The target is acireductone dioxygenase from the tubeworm *Ridgeia piscesae*, an iron-dependent enzyme of the methionine salvage pathway. The binder is an antibody Fv, a heavy-chain and a light-chain variable domain. Every structure here is modelled, and every verdict on binding is a prediction scored from that modelled interface, not a measurement.

Target sequence: MVRAWYLEPTGDNDLSVSVPGDEQLLNQEEVTTTTGVRIYHITISRNPNDPVLHKLKQDIGIRYEDVIVIKEGKPEYRNQVRVFGTEHLHPDDEIRWLETGVTYYDVRTLDDGWVRLELSKGDLIVLPAGLYHRLVLAPGKTYLKMRRYFASESRWAGHRRPADDHPARRKYLAAMGPEVAVEGMRTDHAYRRLH

The starting antibody is the first template. Residues are numbered sequentially along each chain, not by an antibody scheme.

Starting design: VH: QVQLVQSGAEVKKPGSSVKVSCKASGGSKSRNHISWVRQAPGQGLEWMGGIIITIGRANYAQKFQGRVTITADESTSTAYMELSSLRSEDTAVYYCARRADGYRYYGLAVWGQGTTVTVSS VL: QSVLTQPPSVSEAPRQRVTISCSGSSSIIELHPVNWYQQLPGKAPKLLIYYNSKRPSGVSDRFSGSKSGTSASLAISGLQSEDEADYYCAAIDLKFFAAVFGGGTQLTVL

Structure prediction before any mutation:
């Protein structure tokens, strides 16, 4: 299961890298509400037809997939760590499904904090288009295998921050923009949002 | 540790406007949400609205929609609340508040000293 | 009128336990985290409990919060004279920290 927590400032712009106690962990609703990231767990199997994954692919319009392997000792290792670890956004919603290993995805909140998502085998996340994020190897974990799913193959590009003028970023902020904080706190909104 | 320092007390006539400032100093300069909360004499706390500074988006309690404008100047670390068409019932202490340094608190942990606004003819 | 209802006042003897209630519609209390604030006379409010039951650093474990259904509660154990204050519940929106405050409860320690 995905574990999630805020990266806390430790002074001098440093961030805490230790896993906090259970009382500091975020639940899935907190993560989705504050970042737009959707969280699933899908057991890795030889059968490619998991119904949850299938529905996600249809809803997002997934047309392409690949597998990345990060392994210490390979010639591309340092470059992969550097490139994936640089904060960026993508123009489309993308699925990440961890097949082997343990890794971190750091994702931004609207007030520019970091939420760290710890993925282990079978954990799957949907990263919304326009969300700033990065992939960070967990301490002592120098091997991972991850399946990635995309709507567009030939136009996939990470856009390094700053990318605030990118149409996907503007769309993300609009979608995450003001929920009306009404008037007795959402009684009318709760009634209508079911439809 | 971050502190919020508000502008001084104001005496206003009905029908006028007031603009209260809230400057953040010390501590982490991380940009997040600033809320405005008022308290009339002998009354409870009332949330008026707030702003997410990093994206420049404000939201307002329905009671104040159309009369309140909340803005921020990121370069000076200052938020502003302007209340228009003042009435005597707008006499209150006006607070700004935000979350503490760090992001684990979903609450207003840091409060300004308050600004007394008196509306009288 | 406040959409969150608190008793106007409560009182209890020193070293005893008191509970302050906060009730509202199911769409408010069930769907939103609840915070609690302490306001000493002439002072700005102080965050006491956030997200139903969590304590900020520096808040005594004599203060505890809970939430069930359409009601939230603040409990104060081992009452002390410095606990005399007004206490407010608030329902919050996690994304924008929009808030609705209860009417407040005046605590007297007899």

The site mixes greasy and charged surface. Heavy-chain I52 and I55 rest on target L110, and I55 also reaches target L173. Heavy-chain R99 forms a salt bridge with target D111, while heavy-chain Y103 and Y106 lie against target Y6. On the light chain, Y51 sits over target E30, K95 touches target T33 and M176, and F96 covers target G177, P178 and E179. Target M185 meets several light-chain loops.

## Step 1: light-chain Y51D/K54R

Both mutations are in CDR-L2. In the template, Y51 lies against target E30, and K54 hydrogen-bonds to the backbone of target E23. The pair is expected to hurt binding badly, so the template stays. The model finds no reliable placement for the variant, leaving no new contacts to read. Y51D swaps an aromatic ring for a negative charge near acidic E30, a likely source of repulsion, but the two mutations cannot be separated.

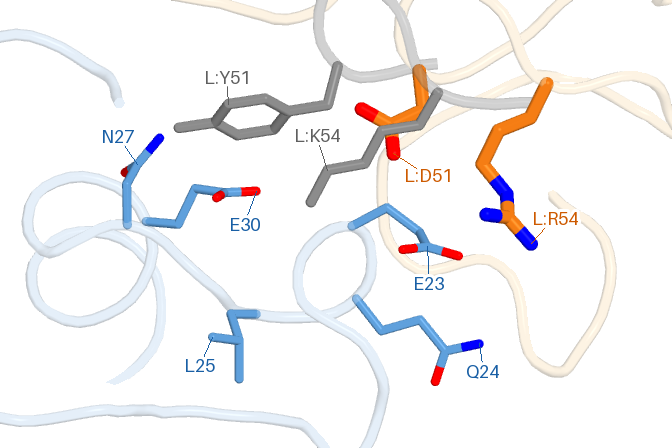
Light-chain Y51D/K54R near target E23, N27 and E30, with the old side chains in gray, the new ones in orange and the target's residues in blue. Only one of the repeated predictions is pictured each time, with dashes for its possible hydrogen bonds; the text counts only contacts that most of the models share.

## Step 2: heavy-chain N32K/H33S and light-chain D93E

Heavy-chain N32 and H33 are in CDR-H1: N32 only grazes target D111, and H33 has no steady contact. Light-chain D93, in CDR-L3, rests on target M185. Together the mutations outperform the template in silico, and all three are carried forward. K32 now lies against D111, S33 grazes it, and E93 makes only light contact with target E179 and M185. Elsewhere, heavy-chain Y103 gains target P9, and light-chain F96 gains target L110 and M176. A positive lysine beside acidic D111 plausibly helps, though no single mutation can claim the gain.

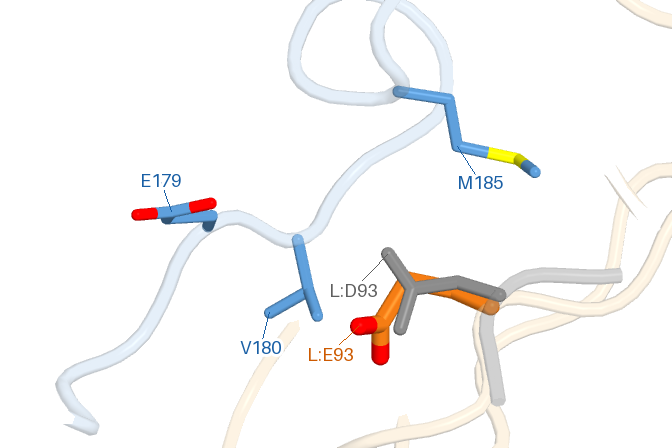
Light-chain D93E near target E179 and M185.

## Step 3: heavy-chain K32L/R57K and light-chain F96K

K32 sits against target D111. Heavy-chain R57, in CDR-H2, touches target L173 and hydrogen-bonds to its backbone. Light-chain F96 covers target L110, M176, G177 and P178. Predicted binding is far weaker with this trio, and the template is kept. No trustworthy pose emerges. F96K puts a charged chain where an aromatic ring covered a largely nonpolar patch, which may contribute, but the other two mutations could matter as much.

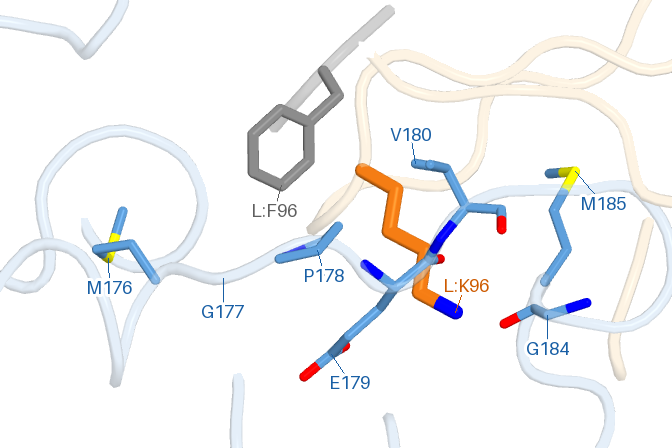
Light-chain F96K, laid onto the template's pose, near target M176, G177 and P178.

## Step 4: light-chain K95Q

This single mutation is in CDR-L3, where K95 rests on target M176. Predicted affinity is much lower, and K95 stays. The variant has no dependable pose. Glutamine is polar but uncharged, so the lost positive charge may matter; the contact with M176 does not by itself explain so large a drop.

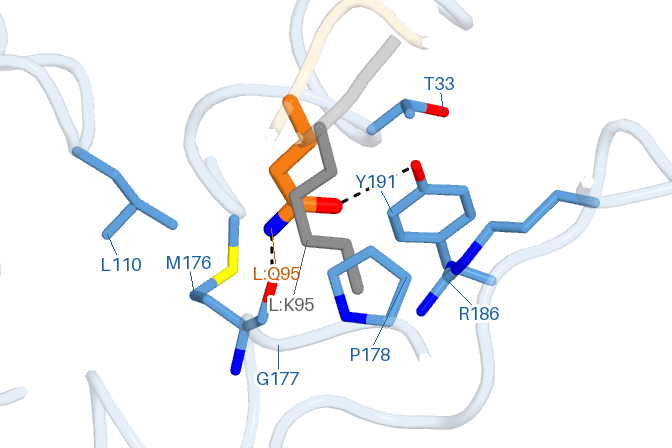
Light-chain K95Q near target T33, M176 and Y191.

## Step 5: light-chain K95R

The same K95, still resting on target M176, now becomes arginine. The variant outperforms the template in silico, and R95 is carried forward. R95 reaches target T33, M176, D188 and Y191, hydrogen-bonds to the M176 backbone and forms a salt bridge with D188. As the only mutation, it owns the predicted gain, which probably reflects a positive charge kept on a larger side chain.

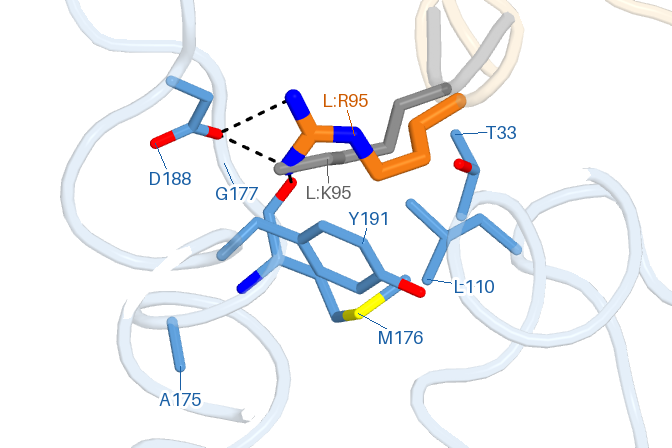
Light-chain K95R near target T33, M176, D188 and Y191.

## Step 6: heavy-chain R57K and light-chain L94Q

R57 hydrogen-bonds to the backbone of target L173. Light-chain L94, in CDR-L3, nestles against target T33 and T34. The double mutant is expected to hurt binding severely, and neither mutation is kept. Its pose cannot be trusted. L94Q gives up a nonpolar side chain, a possible cost, but R57K is present too and the blame cannot be divided.

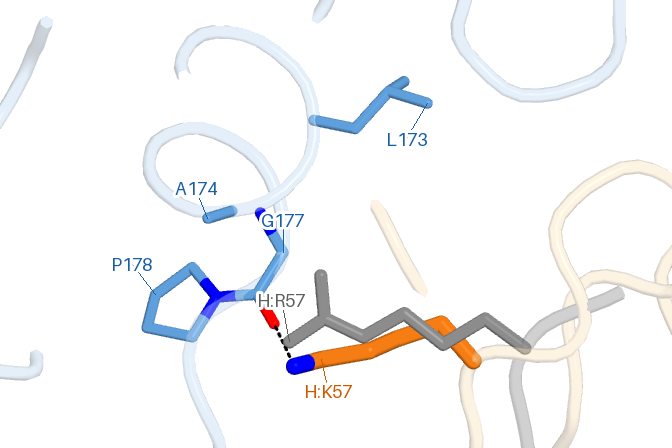
Heavy-chain R57K near target L173, G177 and P178.

## Step 7: heavy-chain G102S and light-chain F97Y

Heavy-chain G102, in CDR-H3, brushes target E8 and P9. Light-chain F97, in CDR-L3, brushes target D111. The pair is expected to help, and both mutations join the template. S102 hydrogen-bonds to E8, while Y97 still only brushes D111. Heavy-chain S33 also gains a hydrogen bond to D111, and R57 regains its contact with target L173. Serine brings a polar group that glycine lacks, which fits the new bond to E8, though F97Y may also contribute.

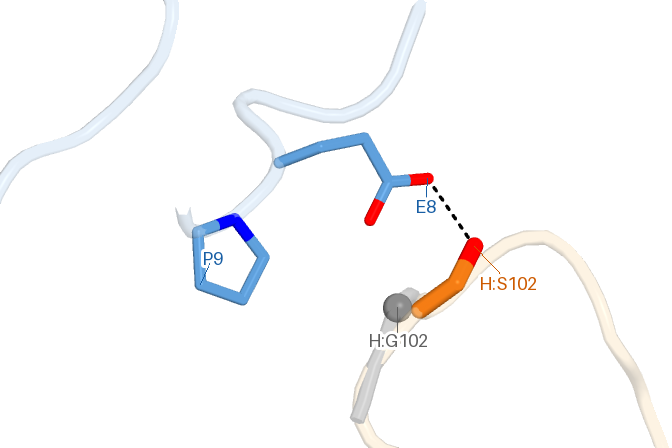
Heavy-chain G102S near target E8 and P9.

## Step 8: heavy-chain S33D/Y103S and light-chain Y51N/R95Y

S33 hydrogen-bonds to target D111. Y103 lies on target Y6, P9 and G113, and its backbone hydrogen-bonds to target E8. Y51 hydrogen-bonds to target N27 and covers E30. R95 touches target T33 and M176 and hydrogen-bonds to the M176 backbone. The four mutations together underperform the template in silico by a wide margin, and none is carried. The modelled position is unreliable. S33D sets one acid against another at D111, a plausible penalty, but one of four changes.

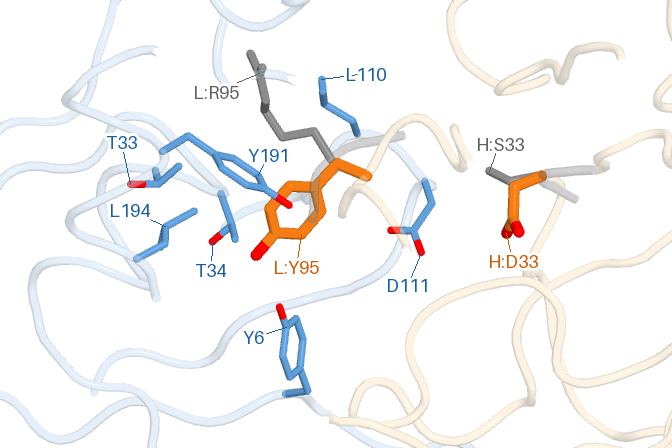
Heavy-chain S33D and light-chain R95Y near target T33, D111 and Y191.

## Step 9: heavy-chain Y103R

Here Y103 changes alone, from the same contacts with target Y6, P9, G113 and E8. Predicted binding is weaker, and Y103 stays. R103 keeps Y6, G113 and the backbone bond to E8, and adds a salt bridge with target D111. The pose shifts, however: the contact with P9 disappears, as do the S33 bond to D111 and the heavy-chain R104 backbone bond to E8. The new charge pair apparently does not repay the lost aromatic ring and the displaced neighbors.

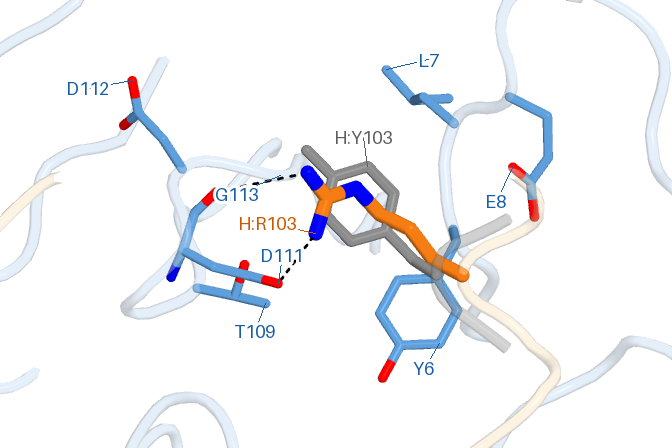
Heavy-chain Y103R near target Y6, E8, D111 and G113.

## Step 10: heavy-chain R57M/R99K/S102I and light-chain F96Y

R57 hydrogen-bonds to the backbones of target L173 and G177 and touches L173 and P178. R99 has its salt bridge with target D111, S102 its hydrogen bond to E8, and F96 covers target L110, G177 and P178. Predicted affinity is higher for the quadruple mutant, which becomes the template. M57 now touches target H189, K99 only skims D111, I102 rests on E8, and Y96 keeps all of F96's contacts. In the shifted pose, I55 regains L110, Y103 gains D111, light-chain H32 gains target V182, and S33 loses its bond to D111. The contacts do not show which mutation helps.

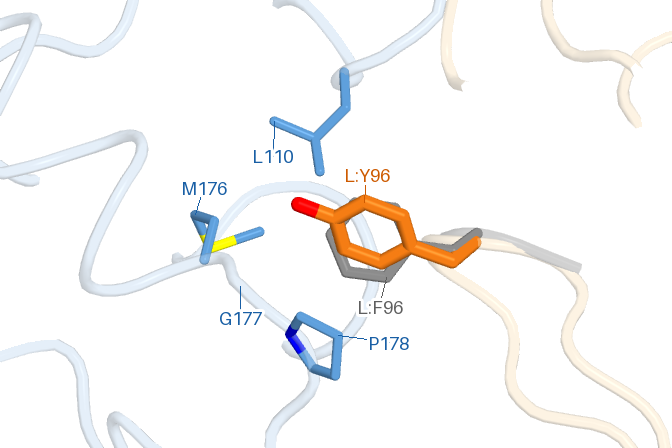
Light-chain F96Y near target L110, G177 and P178.

## Step 11: heavy-chain K32D/R104N and light-chain R95N/Y96L

K32 grazes target D111. R104, in CDR-H3, touches target Y6 and Q24, hydrogen-bonds to Q24, pairs with E8 through a salt bridge and also bonds E8 through its backbone. R95 holds target T33, the M176 and G177 backbones and, by a salt bridge, E179. Y96 covers L110, G177 and P178. Predicted binding is far weaker, and the template is unchanged. The antibody settles elsewhere: D32 grazes target N27, N104 grazes Q28 and E29, N95 bonds around T32, I39 and Y40, and L96 sits on T32. Removing two arginines that faced acidic residues may loosen its hold on the original site, but four mutations are entangled.

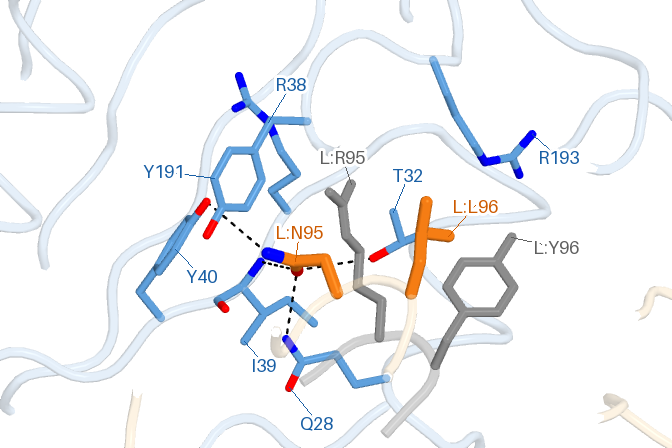
Light-chain R95N/Y96L in the new pose, with the earlier binder laid over it, near target T32, I39 and Y40.

## Step 12: heavy-chain T54N and light-chain Y96G/A98P

Heavy-chain T54, in CDR-H2, hydrogen-bonds to the backbone of target L110 and touches D111 and D112. Y96 covers L110, G177 and P178, and light-chain A98 touches target M185. The trio is expected to hurt, so none of it is kept. N54 retains the bond to L110 but not the other contacts. G96 merely skims P178, while P98 reaches P178 as well as M185. R95 gains a bond to the target A175 backbone, and I102 loses E8. The missing aromatic side chain at 96 is a likely part of the cost, not a proven one.

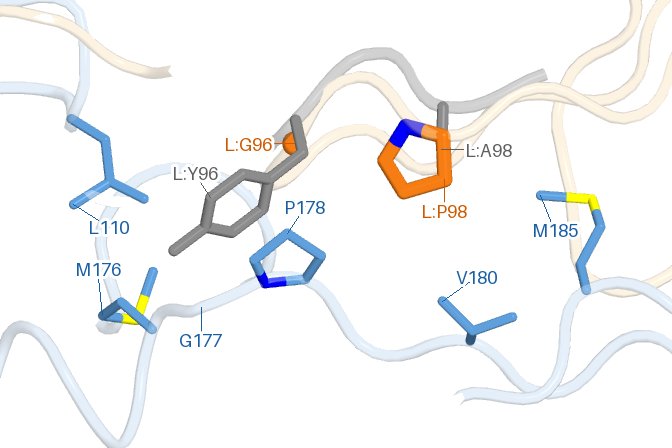
Light-chain Y96G/A98P near target L110, P178 and M185.

## Step 13: heavy-chain I55Y/Y103S

I55 lies on target L110 and L173. Y103 covers Y6, P9, D111 and G113, with its backbone bonded to E8. The double mutant underperforms the template in silico, and both original residues remain. Y55 hydrogen-bonds to target R169 and keeps L173 but loses L110. S103 keeps only Y6 and the backbone bond. Light-chain V100 gains target G184, while I52 loses D111, T54 its bond to L110, and I102 its contact with E8. Serine is too small to replace tyrosine's broad contact, a probable factor alongside I55Y.

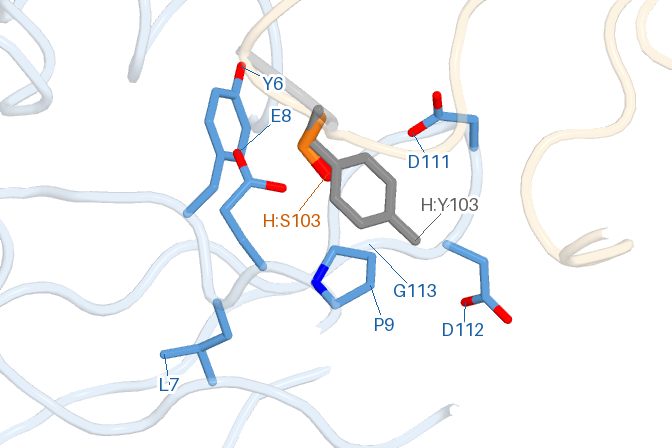
Heavy-chain Y103S near target Y6, P9, D111 and G113.

## Step 14: light-chain L94F

L94 rests on target T34, and this is the only mutation. Predicted affinity is much lower, and L94 stays. F94 actually touches more: target E30, T33 and T34. In the shifted pose, light-chain I28, H32 and E93 meet M185, but H32 and E93 leave V182, and heavy-chain I102 leaves E8. The extra bulk may disturb the fit, though the contacts do not account for the size of the drop.

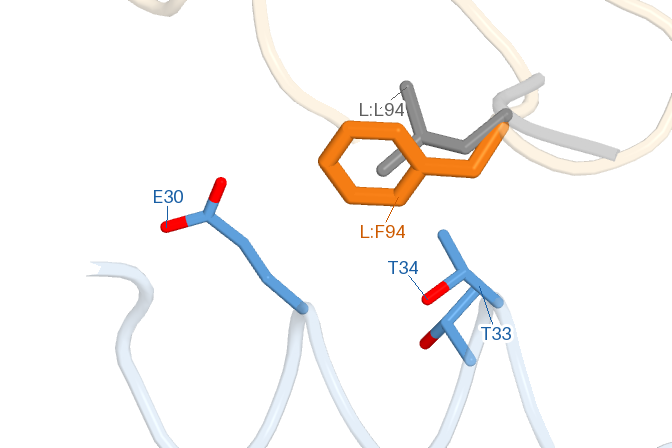
Light-chain L94F near target E30, T33 and T34.

## Step 15: heavy-chain R104E and light-chain R95K/Y96L/A98P

R104 has its salt bridge with target E8 and its contacts with Y6 and Q24. R95 bonds to the M176 and G177 backbones and pairs with E179. Y96 covers L110, G177 and P178, and A98 touches M185. Together these mutations are expected to hurt badly, and the template stands. No pose is clear enough to interpret. R104E replaces attraction to E8 with likely repulsion, but its share cannot be isolated.

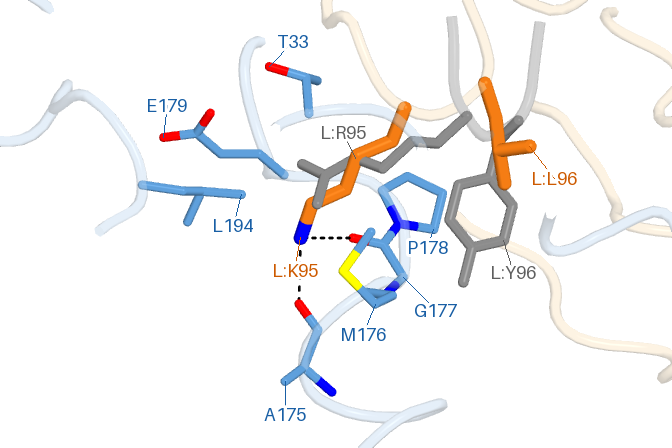
Light-chain R95K/Y96L near target M176, G177, P178 and E179.

## The overall best

The best design is the one from step 10, predicted to bind far better than the start, with a confidently modelled interface.

Final design: VH: QVQLVQSGAEVKKPGSSVKVSCKASGGSKSRKSISWVRQAPGQGLEWMGGIIITIGMANYAQKFQGRVTITADESTSTAYMELSSLRSEDTAVYYCARKADIYRYYGLAVWGQGTTVTVSS VL: QSVLTQPPSVSEAPRQRVTISCSGSSSIIELHPVNWYQQLPGKAPKLLIYYNSKRPSGVSDRFSGSKSGTSASLAISGLQSEDEADYYCAAIELRYYAAVFGGGTQLTVL

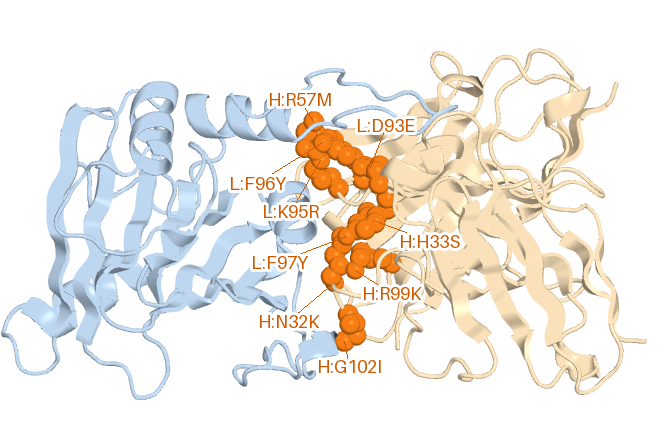
The whole final complex, with the target in pale blue, the binder in pale orange and the side chains that differ from the start as orange spheres.

## What this target wants from a binder

The predictions favor a large, positively charged side chain at light-chain 95, near target M176 and its acidic neighbors. This is the best-supported lesson: arginine beats lysine and glutamine fails, each as a single mutation. Next to it, light-chain 96 favors an aromatic ring over target L110, G177 and P178; lysine, leucine and glycine there appear only in losing combinations. Light-chain 94 favors leucine. Phenylalanine fails alone, and glutamine fails in company.

On the heavy chain, keep Y103 against target Y6, P9 and G113: arginine is worse alone, and serine belongs to two losing groups. R104 suits acidic E8, and I55 suits L110 and L173, though their replacements were never isolated. Position 57 is less clear, since lysine appears only in losing groups and methionine in a winning one.

Avoid adding negative charge near target E8, E30 or D111. Every such mutation sits in a losing group, so this is a caution, not a proven rule. Nor should a new contact or salt bridge be trusted alone: Y103R and L94F both gain contacts, yet are predicted to bind worse.